# A nanobody against the molybdopterin synthase sulfur carrier subunit

A glutamate on a helix lay at the heart of this site, contacted by both CDR1 and CDR3 of the starting nanobody. It belonged to the target, the molybdopterin synthase sulfur carrier subunit from Euryarchaeota.

Target sequence: MSVKIRFFARFRELLGTDVLATPAPGMTLSGLVKDVAGENKEGYDAIFDEQGAFREFVILMRNTKRVDTADAEKILVTDGDEVAVFPPVAGG

Starting nanobody: EVKLVESGGGLVQPGGSLRLSCAASGFFARYYENAWYRQTPGKQRDLVADIDTSGSTNYGDSVKGRFTISRDNTKNTVYLQMNSLKPEDTAVYYCTAKSRVIRNGRPPERSWGQGTQVTVSS

A model of the two together, with the target as the first chain:
Amino acid sequence: MSVKIRFFARFRELLGTDVLATPAPGMTLSGLVKDVAGENKEGYDAIFDEQGAFREFVILMRNTKRVDTADAEKILVTDGDEVAVFPPVAGG
Amino acid sequence: EVKLVESGGGLVQPGGSLRLSCAASGFFARYYENAWYRQTPGKQRDLVADIDTSGSTNYGDSVKGRFTISRDNTKNTVYLQMNSLKPEDTAVYYCTAKSRVIRNGRPPERSWGQGTQVTVSS
Repeated sequence: MSVKIRFFARFRELLGTDVLATPAPGMTLSGLVKDVAGENKEGYDAIFDEQGAFREFVILMRNTKRVDTADAEKILVTDGDEVAVFPPVAGG
Repeated sequence: EVKLVESGGGLVQPGGSLRLSCAASGFFARYYENAWYRQTPGKQRDLVADIDTSGSTNYGDSVKGRFTISRDNTKNTVYLQMNSLKPEDTAVYYCTAKSRVIRNGRPPERSWGQGTQVTVSS
């Protein structure tokens, strides 16, 4: 299975613009983002708090649709998914 | 940045034991493939043991049953327990971590520690 993750703004600086991952079947959306971000502790800490939850106002997109971060642990990734992770932005 | 620092090497008699430690910083070791390699003078680096993100392990034939790789996620540290050491185990031992993803089109790279000397001699 192949899934693309894109990081934006300061997350891009820490984790790269485009990441291609090959998760095993059963991987959750939140688990995938943790796996990719955990390769850079500063990047992981920018996205997740000490309890492993997404920080407030992190924006998560799956296949161009916004996903509530509270639901990310219940959503399984599928082959060809495109995930985008944005930091909070002012206005817009 | 990915940093790996080995410790625990030294001089030991045949039949003895050593435990190598590898402190990881800048990343969480549990999200990488972690592996120990060793190199003797004039030879290429050989895989000794690896442990993947699920905790599944693999060993080189010459060390099976004598060496054990493990990882302590709380301490972000990878270990190599070496028992029943033989003179042929004498080498520089390297801790490594290999990324599991392609970033910005670049294939996964293996990061290497500086190495720690293990000498098994009577």

Numbering ran sequentially along each chain, without an antibody scheme. Every structure and binding verdict here came from computation, and none was measured.

That glutamate was target E39. The binder's CDR1 (including positions 26–32) lay against the helical surface around it, while CDR3 (including 99–104) also reached the target strand D18–A21. Each trial made two swaps in the parent sequence, meaning the best binder so far.

Trial 1. F27K and Y31H replaced two CDR1 aromatics: F27 had rested on target E39, and Y31 on target K34, D35 and G38. I'd call the pair a heavy loser for predicted binding. No reliable pose emerged. Lost aromatic packing was a plausible cause, though neither swap could be blamed alone.

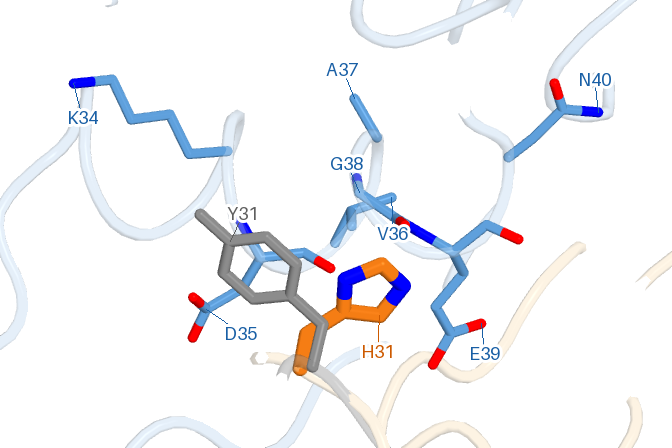
Y31H overlaid on the parent's pose near target K34, D35 and G38, with the old side chain gray, the new one orange and target residues blue. Only one of the repeated predictions is pictured each time, with dashes for its possible hydrogen bonds; a bond that most other predictions lack is treated as absent in the text.

Trial 2. R100T and N104H changed CDR3, where the R100 backbone had hydrogen-bonded to target E39, and N104 to the backbone of target T17 and D18. Relative to the parent sequence, the variant was predicted to bind worse. Its placement was uncertain, but histidine may have been unable to reproduce asparagine's bonding geometry.

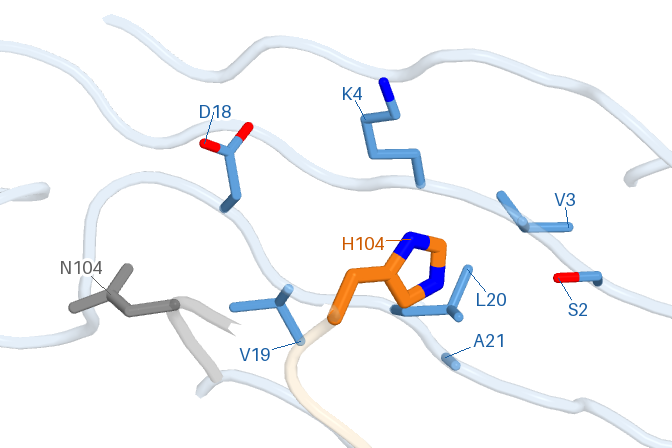
N104H overlaid on the parent's pose near target D18, V19 and L20.

Trial 3. F27Y added a hydroxyl to the ring against target E39, and V101I enlarged a side chain touching target V19 and A21. Introducing them decreased predicted affinity. With no dependable pose, contacts could not explain why such conservative swaps hurt.

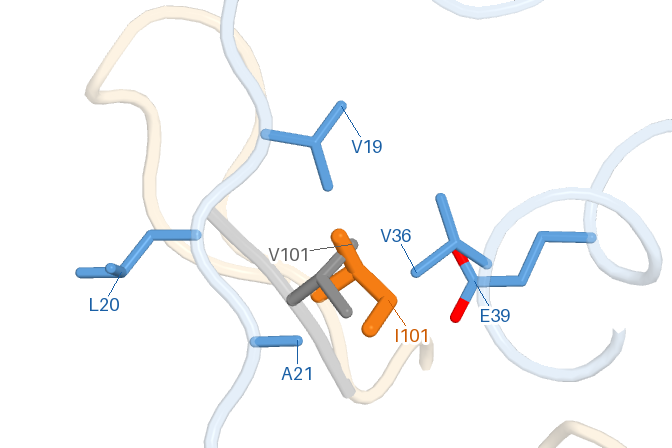
V101I beside target V19, A21 and V36.

Trial 4. G26K and I102S altered two backbone-bonded residues: G26 had paired with target K41, and I102 with target L20, which it also leaned on. The binder ended up binding far worse in the prediction and could not be placed with confidence. Lysine may have restricted a loop that needed glycine's freedom, while serine offered L20 little nonpolar surface.

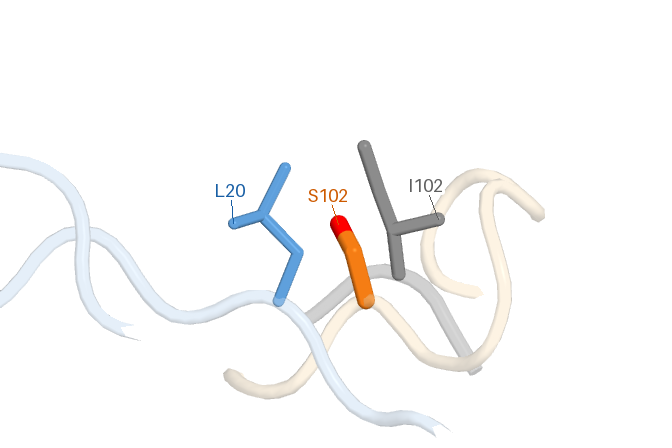
I102S overlaid on the parent's pose beside target L20.

Trial 5. F27L and S99R changed two neighbours of target E39, which F27 had touched and S99 had hydrogen-bonded. The prediction flagged this variant as far looser than the parent sequence, and its pose was unresolved. Arginine can complement a glutamate's charge, but perhaps it was too large for serine's place.

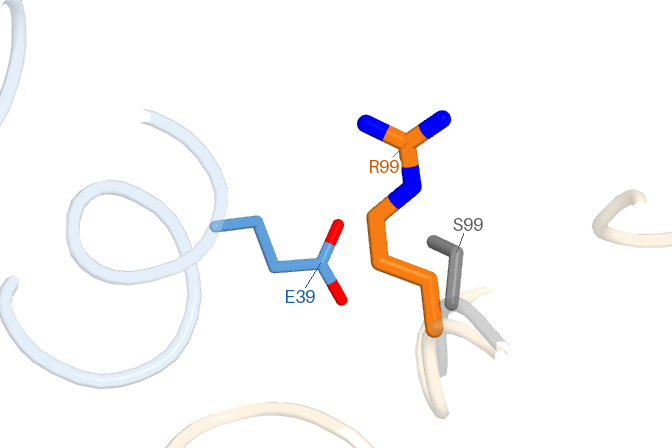
S99R overlaid on the parent's pose beside target E39.

Trial 6. F28N removed a ring lying across target G38, K41 and Y44, and Y32F took the hydroxyl from a tyrosine bonded to the target E39 backbone. The variant's modelled binding fell far below the parent sequence's. No trustworthy pose remained; losing either the broad packing or the hydrogen bond could have been responsible.

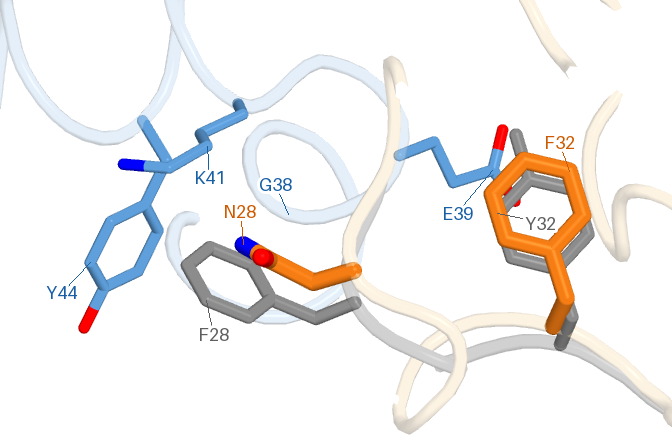
F28N and Y32F with target G38, E39, K41 and Y44.

Trial 7. R103Y and N104R came next. R103 had formed a salt bridge with target E39, touched V19 and bonded to the L15 and V36 backbones, while N104 had held target T17 and D18. I'd call this pair a predicted loser by a wide margin. The pose was uncertain, but tyrosine lacks arginine's charge and multiple donors, so that network probably suffered.

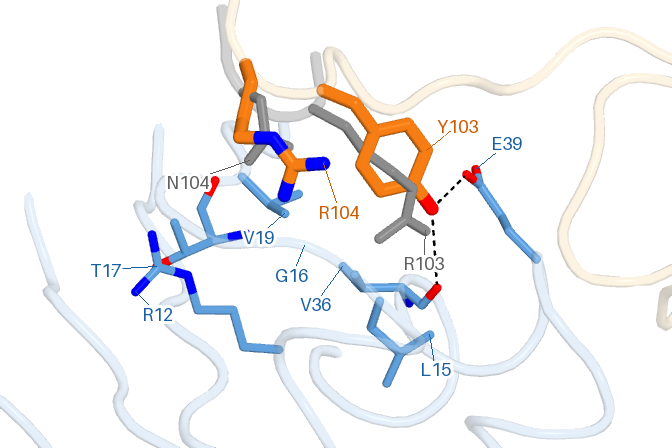
R103Y and N104R near target L15, T17, V36 and E39.

Trial 8. V101H and I102E put polar side chains where valine had touched target V19 and A21, and isoleucine target L20. Relative to the parent sequence, this variant was expected to bind better, and it became the new parent. H101 kept valine's contacts, reached target V36 and E39, and hydrogen-bonded to D35. E102 retained the packing and backbone bond with target L20. Elsewhere, binder N104 gained contact with target G16, and binder S99 lost its bond to E39. Histidine's reach from strand to helix seemed the likely benefit, though this trial did not isolate it.

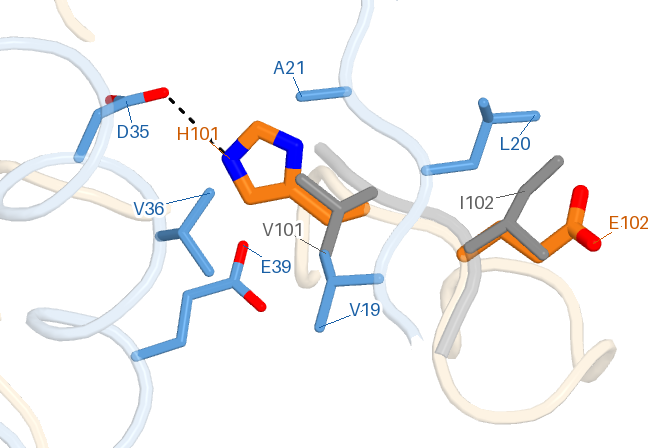
V101H and I102E with target V19, L20, D35 and E39.

Trial 9. E102R reversed the charge beside target L20, and R103H replaced the arginine linking target L15, V36 and E39. Introducing them lowered computed affinity. R102 kept the L20 contacts. H103 touched target V19 and hydrogen-bonded to E39, but lacked the salt bridge and the bonds to the target backbone. Binder S99 regained its E39 bond, while N104 lost target G16 and T17. Histidine was probably too short, and too seldom charged, to stand in for arginine.

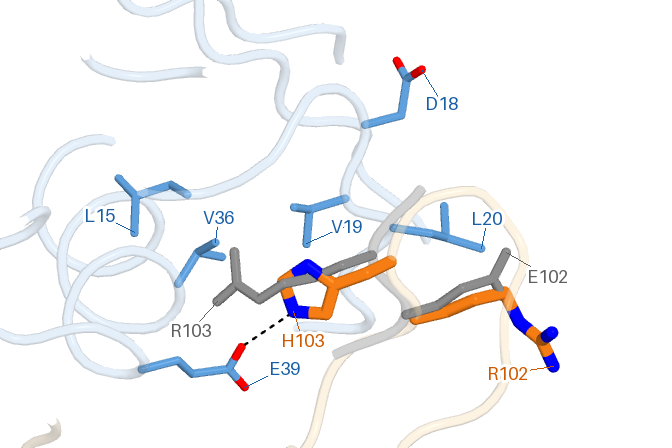
E102R and R103H near target L15, L20, V36 and E39.

Trial 10. F27Y revisited the ring on target E39, and E102I restored isoleucine against target L20. As for predicted binding, the binder ended up better off, and both swaps were carried forward with H101. Y27 only grazed target G38, E39 and K41, and I102 made the same contacts as glutamate had. Binder R103 stopped packing against E39 but kept its salt bridge. The contacts did not explain the gain, although isoleucine is chemically a better match for leucine.

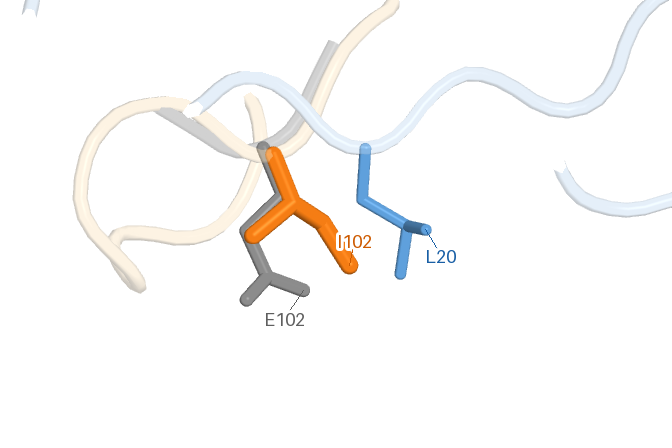
E102I against target L20.

Trial 11. Y32F and R100G changed two residues hydrogen-bonded to target E39; in this parent, R100 also formed a salt bridge with target D35. The pair was flagged as much looser in predicted binding, with no reliable pose. The missing hydroxyl, the missing charge or a floppier CDR3 could each have contributed.

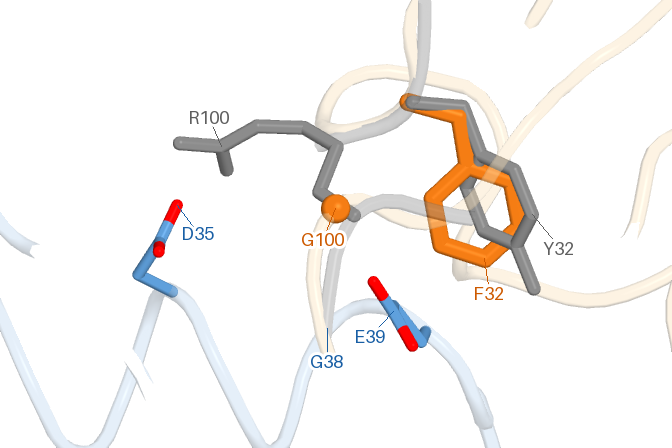
R100G and Y32F overlaid on the parent's pose near target D35, G38 and E39.

Trial 12. F28D replaced the ring covering target G38, K41 and Y44, while H101Y enlarged the one bonded to both the side chain and backbone of target D35. The variant greatly underperformed the parent sequence in modelled binding. D28 made no lasting contact, and CDR1 also lost its G26 bond to target K41 and its Y31 contact with target K34. Y101 added target A21 but bonded only to D35's side chain. These losses suggested that F28 had helped seat its whole loop.

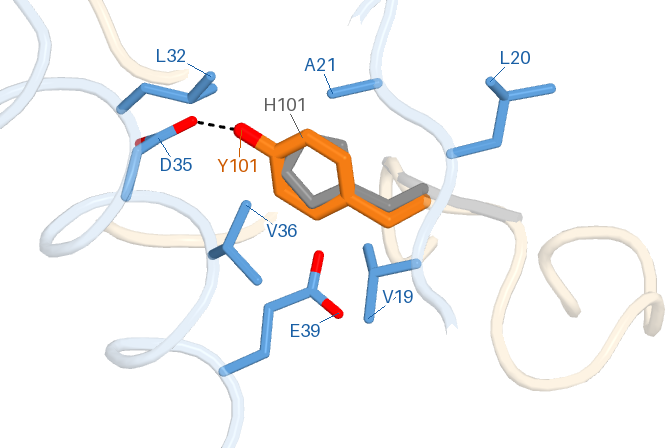
H101Y among target V19, A21, D35 and V36.

Trial 13. I102V shortened the side chain on target L20, and N104Q lengthened the one beside target G16, T17 and D18. I'd call these swaps a large predicted loss. Both residues kept their backbone-to-backbone bonds, but V102 no longer packed against L20, and Q104 lost asparagine's other contacts. Side-chain length apparently mattered here, even by one carbon.

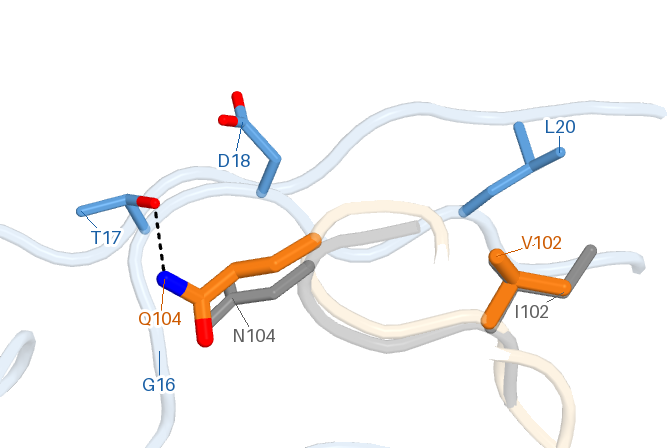
I102V and N104Q with target G16, T17, D18 and L20.

Trial 14. Y27R changed a residue at the fringe of the interface, and R103S shortened the one tying together target L15, V36 and E39. Relative to the parent sequence, the variant was predicted to bind far worse. No convincing pose was found. Serine presumably could not span those partners, and an arginine in CDR1 seemed no substitute.

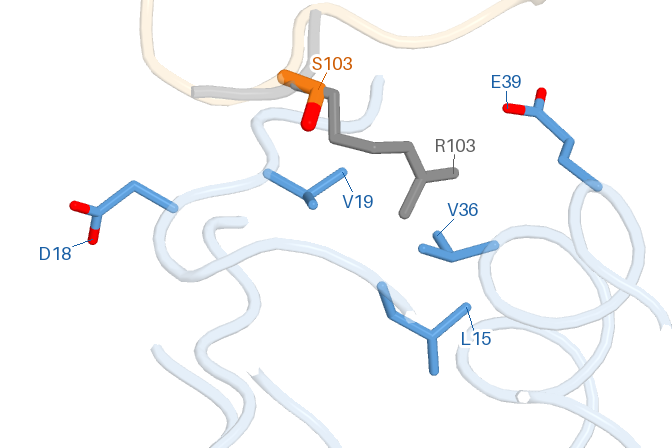
R103S near target L15, V19, V36 and E39.

Trial 15. H101Y, at the residue bonded to target D35, came with N104G, which removed the side chain beside target G16–D18. Introducing them sharply reduced expected affinity. Y101 again gained target A21 and lost the D35 backbone bond, while G104 made only a backbone bond with target T17. Lost hydrogen bonds at either position may have been the cost.

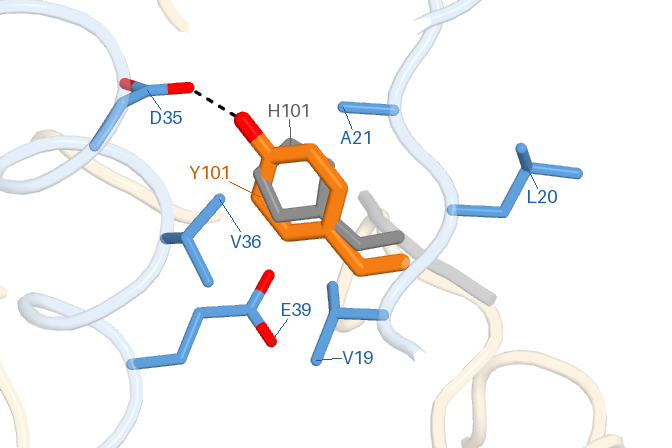
H101Y beside target V19, A21, D35 and E39.

Trial 16. F28Y extended the ring on target G38, K41 and Y44, and H101Y again changed the partner of target D35. With these swaps, the binder ended up far worse in computed binding. Y28 gained packing and a hydrogen bond with target D45 but stopped packing against G38, and Y101 behaved as before. Every H101Y variant fared badly, which cast suspicion on tyrosine there, although it was never tested alone.

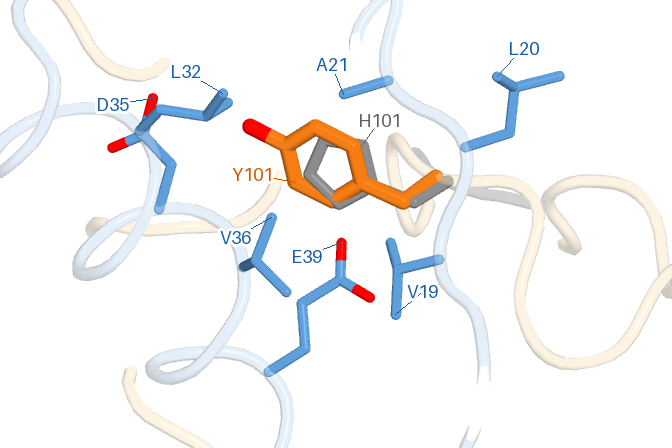
H101Y with target A21, L32, D35 and V36.

The best design came from trial 10 and was predicted to bind far better than the start, from which it differed only by F27Y and V101H.

Final nanobody: EVKLVESGGGLVQPGGSLRLSCAASGYFARYYENAWYRQTPGKQRDLVADIDTSGSTNYGDSVKGRFTISRDNTKNTVYLQMNSLKPEDTAVYYCTAKSRHIRNGRPPERSWGQGTQVTVSS

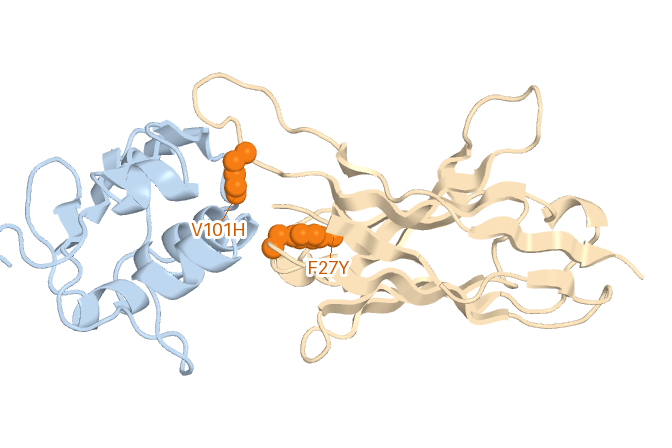
The final complex, with the target pale blue, the binder pale orange and the side chains of F27Y and V101H as orange spheres.

The predictions favored a CDR3 that joined the target's strand to its helix. Histidine suited binder position 101, probably because it could both pack near target V19 and bond to D35; the otherwise identical design with isoleucine, from trial 3, fared worse. Around it, the favored binder had R100 paired with target D35, nonpolar I102 against L20, long, charged R103 reaching E39 and nearby backbone, and the short amide of N104 along G16–D18. In CDR1, it kept glycine at 26, aromatic rings at 28 and 31 against the helical surface, and tyrosine at 32 bonded to the target E39 backbone. Binder Y27 was peripheral.

Because swaps came in pairs, warnings about single positions remained inferences. The predictions argued against small polar residues at binder position 28, removing the hydroxyl at 32, tyrosine at 101, shortening 102, and replacing R103 or N104. Above all, they favored side chains of the right length to hydrogen-bond to this target's exposed backbone.